# Editing a minibinder against the tautomerase PptA

Target, the bacterial phenylpyruvate tautomerase PptA: MAQVKIYGHKATLERNKIAISEIIHNAITQIFRIPKDKRFHRFFYLEDENFIYPSPRTDNYLIIEIHIMSGRLTTTKKDLIKRLFADFQTQLNISSVDVEIVILESPPENWGFRGLNGDDANLVYPINI

Starting binder, 76 residues: SQEELNQAMAKKLEAELAVLYGQFKALNVMKQYVENNPTKDSKALLAAIEAGKAVVDPKIDKARDLHLGYGGDAGD

In silico complex, binder last:
């Protein structure tokens, strides 16, 4: 499971919502091999007065928080981050200075879904890839 | 019954997926080693690793499609 939060200015997120979600989902499914139907994305629109950041960031500034179970290889997590920077640049012309990515890991027992503890879930896709 | 046959096929495909995911993971373990130990050959080795993933990826995709077709559920 990958639970994704996307933060940015309302105008930027509304204009680019579908493309942003596709970029993130394609990277997650291709690099983490999470099934294509497991898209969990939430968009948080920030008013200008509630979103404070230093130059040289612009009105295109995005923060992406990706919550996952722990256990994946370091190289796999770094590859996801590199892929996201590349795809935002090539597909949306959003430069790397305007994209900030944090991968937040928790052990399986800290997750709960479908009424189960996460370490009791029978996932058919790996979390250690 | 057809439902029992579908469940048996879904379980068989879960076992096949576990093998394929193991192959994909092994390639990522090799990739991590090459990236952590760069040499003049690193570019060629990474290309070979990606070629190996290109063999495994369509097998994973096919097995997942069949698994869903037999009513399999990957969970969350």
């Amino acid at each position: 499971m990958a639970q994704v939060k996307i933060y940015g200015h309302k105008a930027t997120l509304e204009r680019n919502k579908i493309a942003i979600s596709e970029i993130i989902h394609n990277a997650i499914t291709q690099i983490f091999r999470i099934p294509k139907d497991k898209r969990f994305h939430r968009f948080f629109y920030l008013e200008d007065e509630n979103f404070i950041y230093p130059s040289p960031r612009t009105d295109n500034y995005l923060i992406i928080e990706i919550h996952i179970m722990s256990g994946r290889l370091t190289t796999t997590k770094k590859d996801l981050i590199k892929r996201l920077f590349a795809d935002f640049q090539t597909q949306l012309n959003i430069s790397s200075v305007d994209v900030e990515i944090v991968i937040l890991e928790s052990p399986p027992e800290n997750w709960g879904f479908r009424g189960l503890n996460g370490d009791d879930a029978n996932l058919v896709y790996p979390i250690n890839i | 019954s057809q439902e029992e046959l579908n469940q048996a096929m879904a379980k068989k495909l879960e076992a096949e997926l576990a093998v394929l995911y193991g192959q994909f993971k092994a390639l990522n373990v090799m990739k991590q080693y090459v990236e952590n130990n760069p040499t003049k050959d690193s570019k060629a080795l990474l290309a070979a690793i990606e070629a190996g993933k290109a063999v495994v990826d369509p097998k994973i995709d096919k097995a997942r499609d069949l698994h869903l077709g037999y009513g399999g559920d990957a969970g969350d």

The binder met the site with two helices and a C-terminal tail. On helix 1, E14, Y21, F24 and K25 lay along the target's V124–I129 loop, while V29, K31, Q32 and E35 faced the target's L73–D79 region. Helix 2 offered D57 and D61 to target R33 and rested R64 against target P35. The tail, D73–D76, reached target M1, K38, F113, R114, V124 and Y125.

All structures and outcomes here were computed predictions, not laboratory measurements. Each variant was built on, and compared with, the best design so far, called the incumbent.

## 1. V29I/G75E

Assessed V29I/G75E; the binder was predicted to underperform the incumbent. On helix 1, I29 leaned on target L73 as valine had. In the tail, E75 traded glycine's backbone hydrogen bond to target K38 for a salt bridge with target R114, and neighboring D76 lost its backbone bonds to target M1 and Y125. A disturbed tail was a plausible cause, though neither edit was isolated.

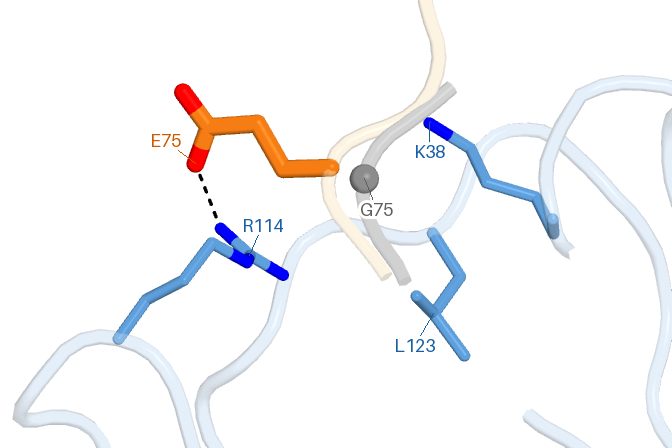
G75E beside target K38, R114 and L123, with the old side chain gray, the new one orange and target residues blue. In every panel, a dashed line is a polar contact in that particular model; the text goes by what most predictions agree on, which may be fewer bonds.

## 2. I60D

Modeling suggested that, upon I60D, the binder lost much of its affinity. On helix 2, I60 had only grazed target R33, yet the variant could not be placed reliably. Isoleucine may have supported local packing that a short, charged side chain could not.

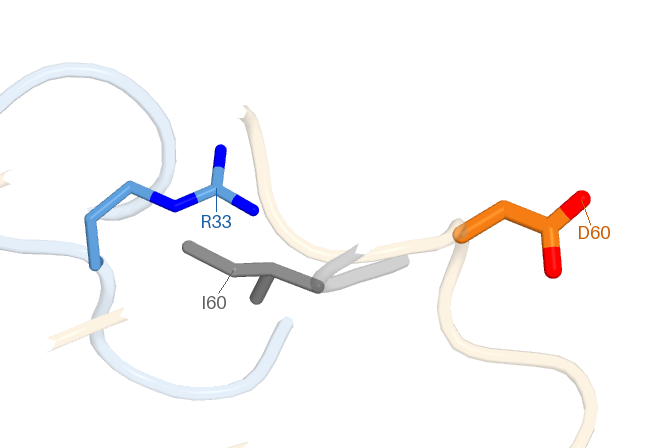
I60D near target R33, with the variant overlaid on the incumbent's pose.

## 3. L68E

According to the structural model, L68E increased binding, and the variant became the incumbent. On helix 2, L68 had made no lasting target contact, and E68 sat near the like charge of target D37, which did not explain the gain. The benefit may have been indirect: binder Q32 gained packing against target L73, D73 a salt bridge with target R114, and D76 contact with target F40.

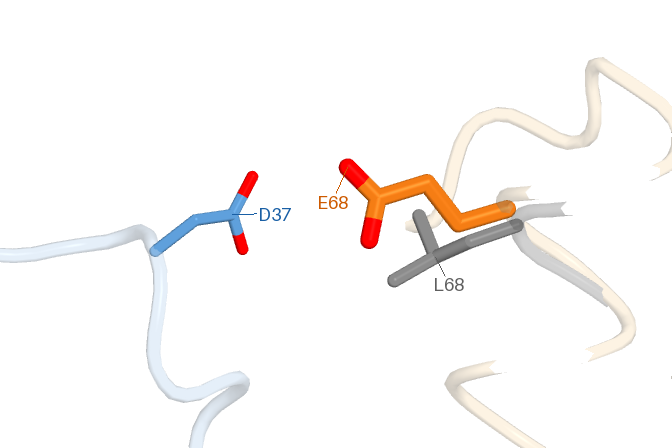
L68E beside target D37.

## 4. G75K

Assessed G75K; the binder fell behind the incumbent in the prediction. This tail position's backbone hydrogen bond moved from target K38 to R114, and helix 1 lost contacts with target L73, V124 and I129. Variants with either charge here had now fared worse, suggesting that the tail relied on glycine's small size or flexibility.

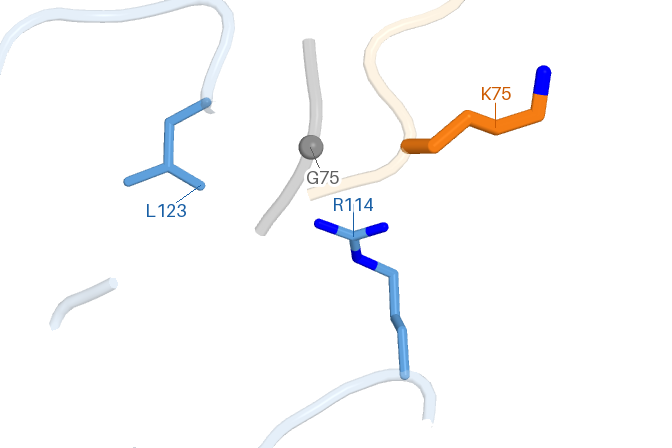
G75K with target R114 and L123.

## 5. I60V/R64K

Modeling suggested that I60V/R64K, both on helix 2, cost the binder affinity. In the incumbent, I60 rested against target R33, while R64 hydrogen-bonded to the backbone of target R33 and I34 and lay against P35. The smaller V60 lost its contact, K64 merely brushed target R33, and binder D61 lost its salt bridge. Either edit could have loosened the hold on this loop.

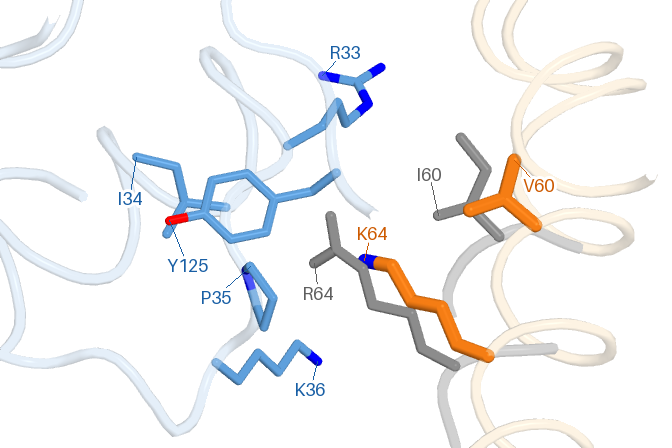
R64K and I60V with target R33–K36 and Y125.

## 6. D76L

According to the structural model, D76L decreased binding. The terminal aspartate had formed salt bridges with target K38 and R114 and backbone hydrogen bonds with target M1 and Y125. Leucine nestled against target M1, F113 and L123 but made none of those bonds. Hydrophobic contact apparently could not replace a carboxylate between two basic residues.

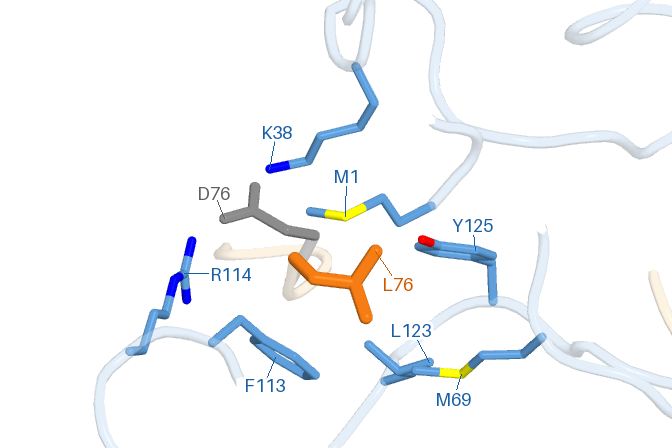
D76L among target M1, K38, F113, R114, L123 and Y125.

## 7. D73E

Assessed D73E; the modeled binder underperformed the incumbent. Despite keeping its charge, this tail residue lost the salt bridge with target R114 and only skimmed target V124. Binder D76 also lost contact with target F40. The extra methylene probably put the carboxylate out of position.

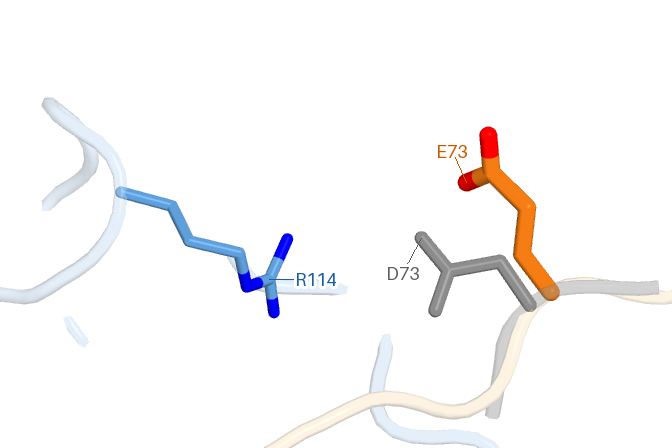
D73E beside target R114.

## 8. F24D

Modeling suggested that, upon F24D, the binder lost affinity. On helix 1, the ring had lain against target R33 and I129. D24 formed a salt bridge with that arginine, but binder D61 lost its own. The edit seemed to sacrifice nonpolar packing merely to exchange one ion pair for another.

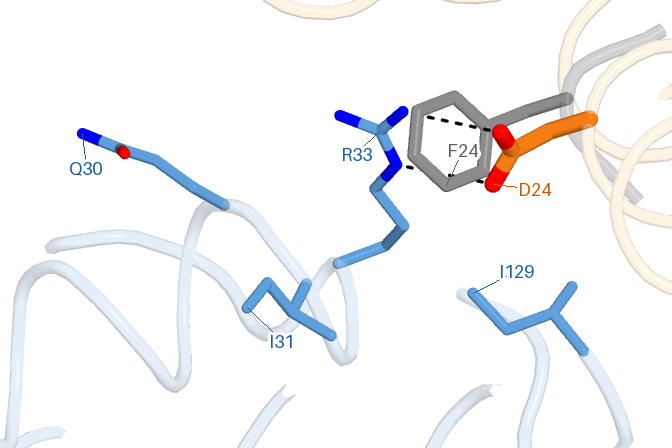
F24D with target Q30, I31, R33 and I129.

## 9. N28T

According to the structural model, N28T weakened binding. On helix 1, N28 had lightly touched target L73, T75, T76 and I129. Threonine settled against target L73, but binder Q32 lost its contact with that leucine and K25 parted from target N128. The branched side chain may have gained its contact at its neighbors' expense.

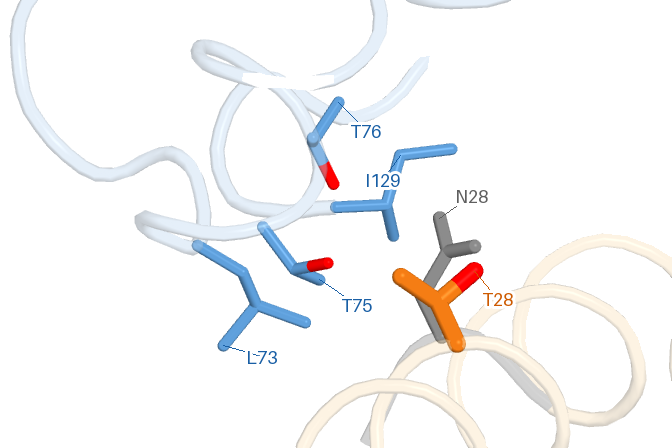
N28T with target L73, T75, T76 and I129.

## 10. K31I/I60A

Assessed K31I/I60A; the binder was predicted to fall far short of the incumbent, with no dependable binding pose. The edits removed the helix 1 lysine that paired with target D79 and shrank the helix 2 side chain lying against target R33. Either loss could have mattered, and their shares could not be separated.

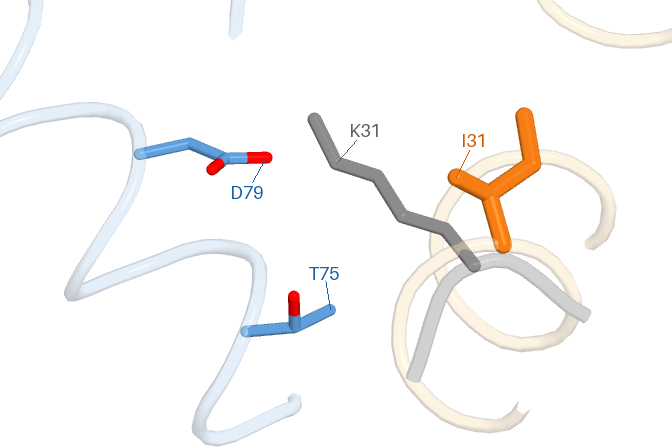
K31I near target T75 and D79, with the variant overlaid on the incumbent's pose.

## 11. V29T

Modeling suggested that, upon V29T, the binder roughly retained its affinity, and the incumbent stayed. On helix 1, valine had rested against target L73, which the similarly shaped but more polar threonine only grazed. That particular contact appeared to contribute little.

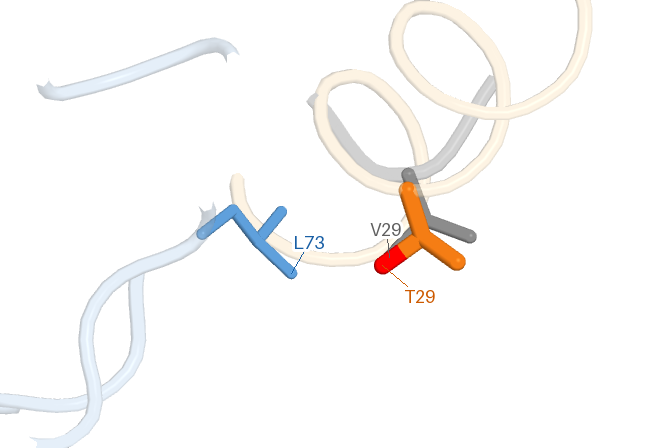
V29T beside target L73.

## 12. K31R/A74E

According to the structural model, K31R/A74E sharply decreased binding, leaving the pose uncertain. Arginine preserved the charge that helix 1 presented to target D79, though not the shape. In the tail, A74 had tucked against target P35 and shared a backbone hydrogen bond with target V124. Glutamate may have been too large or polar there, but K31R could also have contributed.

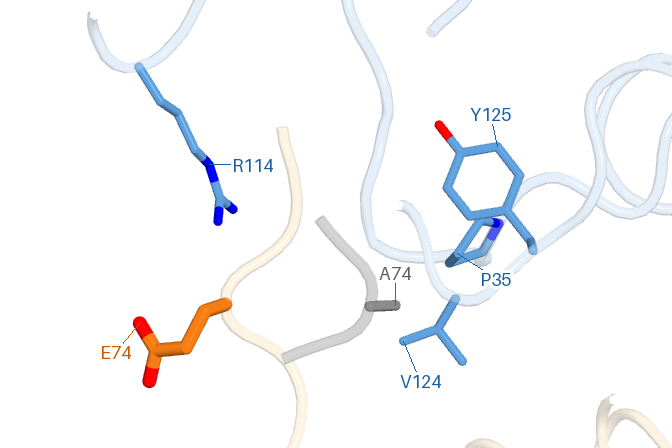
A74E with target P35, R114, V124 and Y125, the variant overlaid on the incumbent's pose.

## 13. L17V/H67F

Assessed L17V/H67F; the binder greatly underperformed the incumbent in the model. V17 on helix 1 and F67 on helix 2 both pressed against target V124, which their predecessors had scarcely reached. Binder Y21 and D57 gained hydrogen bonds with target R33, while I60 lost its packing there and Q32 lost its contact with target L73. These exchanges did not explain so large a drop.

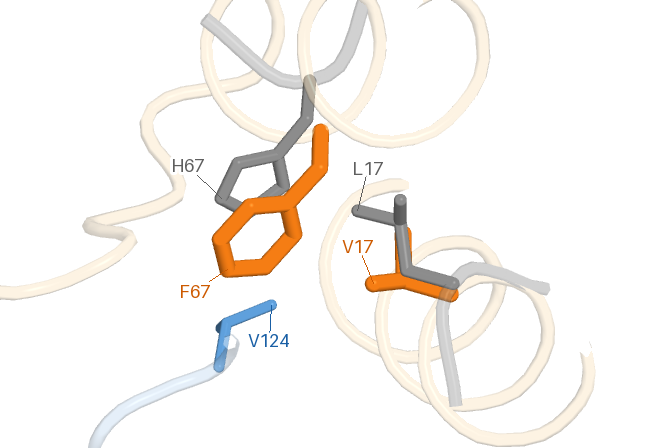
H67F and L17V around target V124.

## 14. E35V/R64W

Modeling suggested that, upon E35V/R64W, the binder gained affinity, and both edits entered the incumbent. On helix 1, V35 replaced a hydrogen bond to target T75 with packing and removed a negative charge near target D79. On helix 2, W64 gave up arginine's hydrogen bonds but spread across target P35, V124 and Y125. Binder Y21 and N28 gained bonds to the backbone of target R33 and I129, respectively. Reduced repulsion, broader packing or both could have helped.

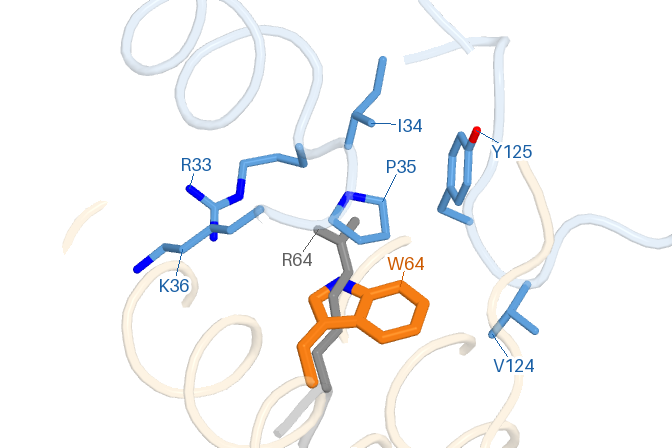
R64W with target R33–K36, V124 and Y125.

## 15. D57Q

According to the structural model, D57Q left binding about the same, so it was not kept. On helix 2, glutamine replaced the salt bridge to target R33 with a hydrogen bond and packing, and also bonded to the backbone of target Q30. Binder N28 lost hydrogen bonds to target T76 and I129. Gains and losses seemed to balance.

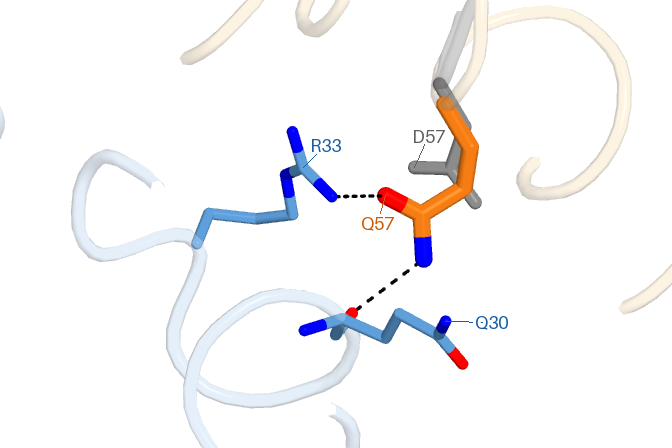
D57Q with target Q30 and R33.

## 16. D61Y/D73H

Assessed D61Y/D73H; the binder was predicted to trail the incumbent by a wide margin and could not be positioned with confidence. D61 on helix 2 had paired with target R33, and D73 in the tail with target R114. Removing both acids probably released two anchors at once.

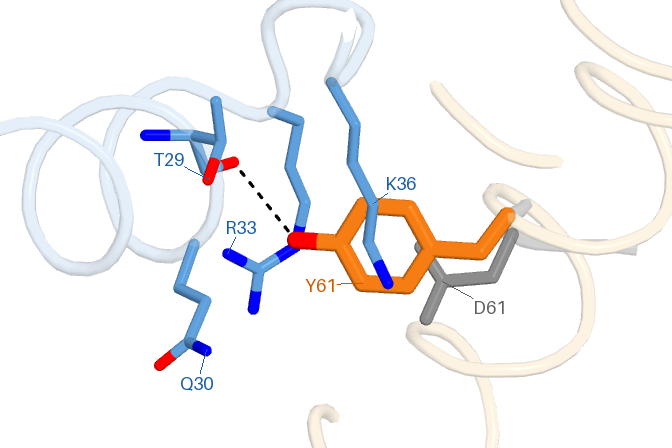
D61Y with target T29, Q30, R33 and K36.

## 17. W64Q

Modeling suggested that, upon W64Q, the binder gained affinity, and the variant became the incumbent. On helix 2, glutamine exchanged tryptophan's packing for a hydrogen bond to the backbone of target R33, while Y21 and N28 lost their bonds to the target backbone. Binder A74 gained packing against target V124, as did E68 against target D37 despite their like charges. A compact, neutral donor may have suited this loop better than a bulky ring.

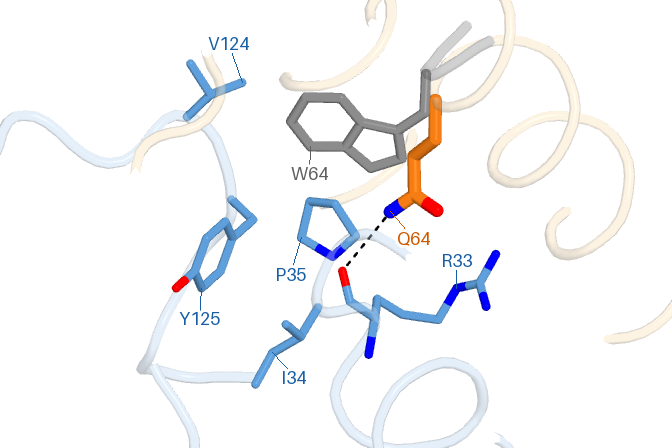
W64Q with target R33, I34, P35, V124 and Y125.

## The resulting design

The best design carried E35V/R64Q/L68E relative to the start. It was predicted to bind far better than the starting binder, with a confidently modeled interface.

Final sequence: SQEELNQAMAKKLEAELAVLYGQFKALNVMKQYVVNNPTKDSKALLAAIEAGKAVVDPKIDKAQDLHEGYGGDAGD

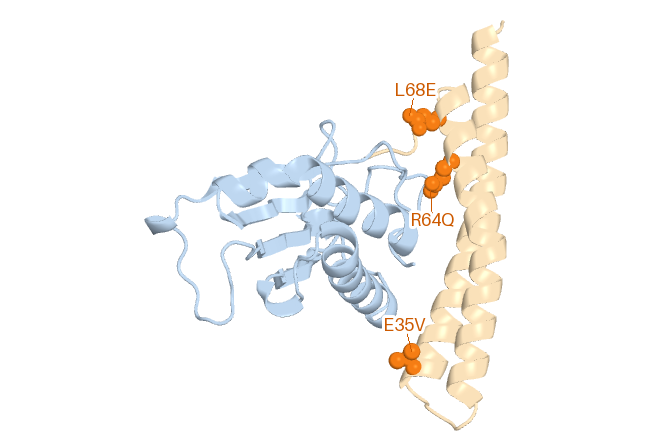
The whole final complex, with the target pale blue, the binder pale orange and side chains that differ from the start as orange spheres.

## What this target wants from a binder

The predictions favored a compact, acidic tail: aspartate at 73 for target R114, aspartate at 76 for target K38 and R114, and small A74 and G75 between them making backbone hydrogen bonds. Around target R33, they favored nonpolar packing from Y21, F24 and I60, an acid at 61, and glutamine at 64 to bond with the backbone.

On helix 1, the preferred design laid Y21 and F24 along the target's C-terminal loop, gave polar N28 and Q32 to target T74–T76, and met target D79 with K31 and an uncharged residue at 35. Support for positions 31, 35, 61 and 74 came only from contacts and paired edits. Glutamate at 68 helped for unclear reasons, while positions 29 and 57 tolerated neutral polar replacements.

The predictions disfavored charged residues at 75, a longer acid at 73, leucine at 76, threonine at 28, aspartate at 24 or 60, and the L17V/H67F pair. Variants that shrank residue 60 also fared worse, and a new salt bridge or hydrophobic contact often failed to compensate for those it displaced.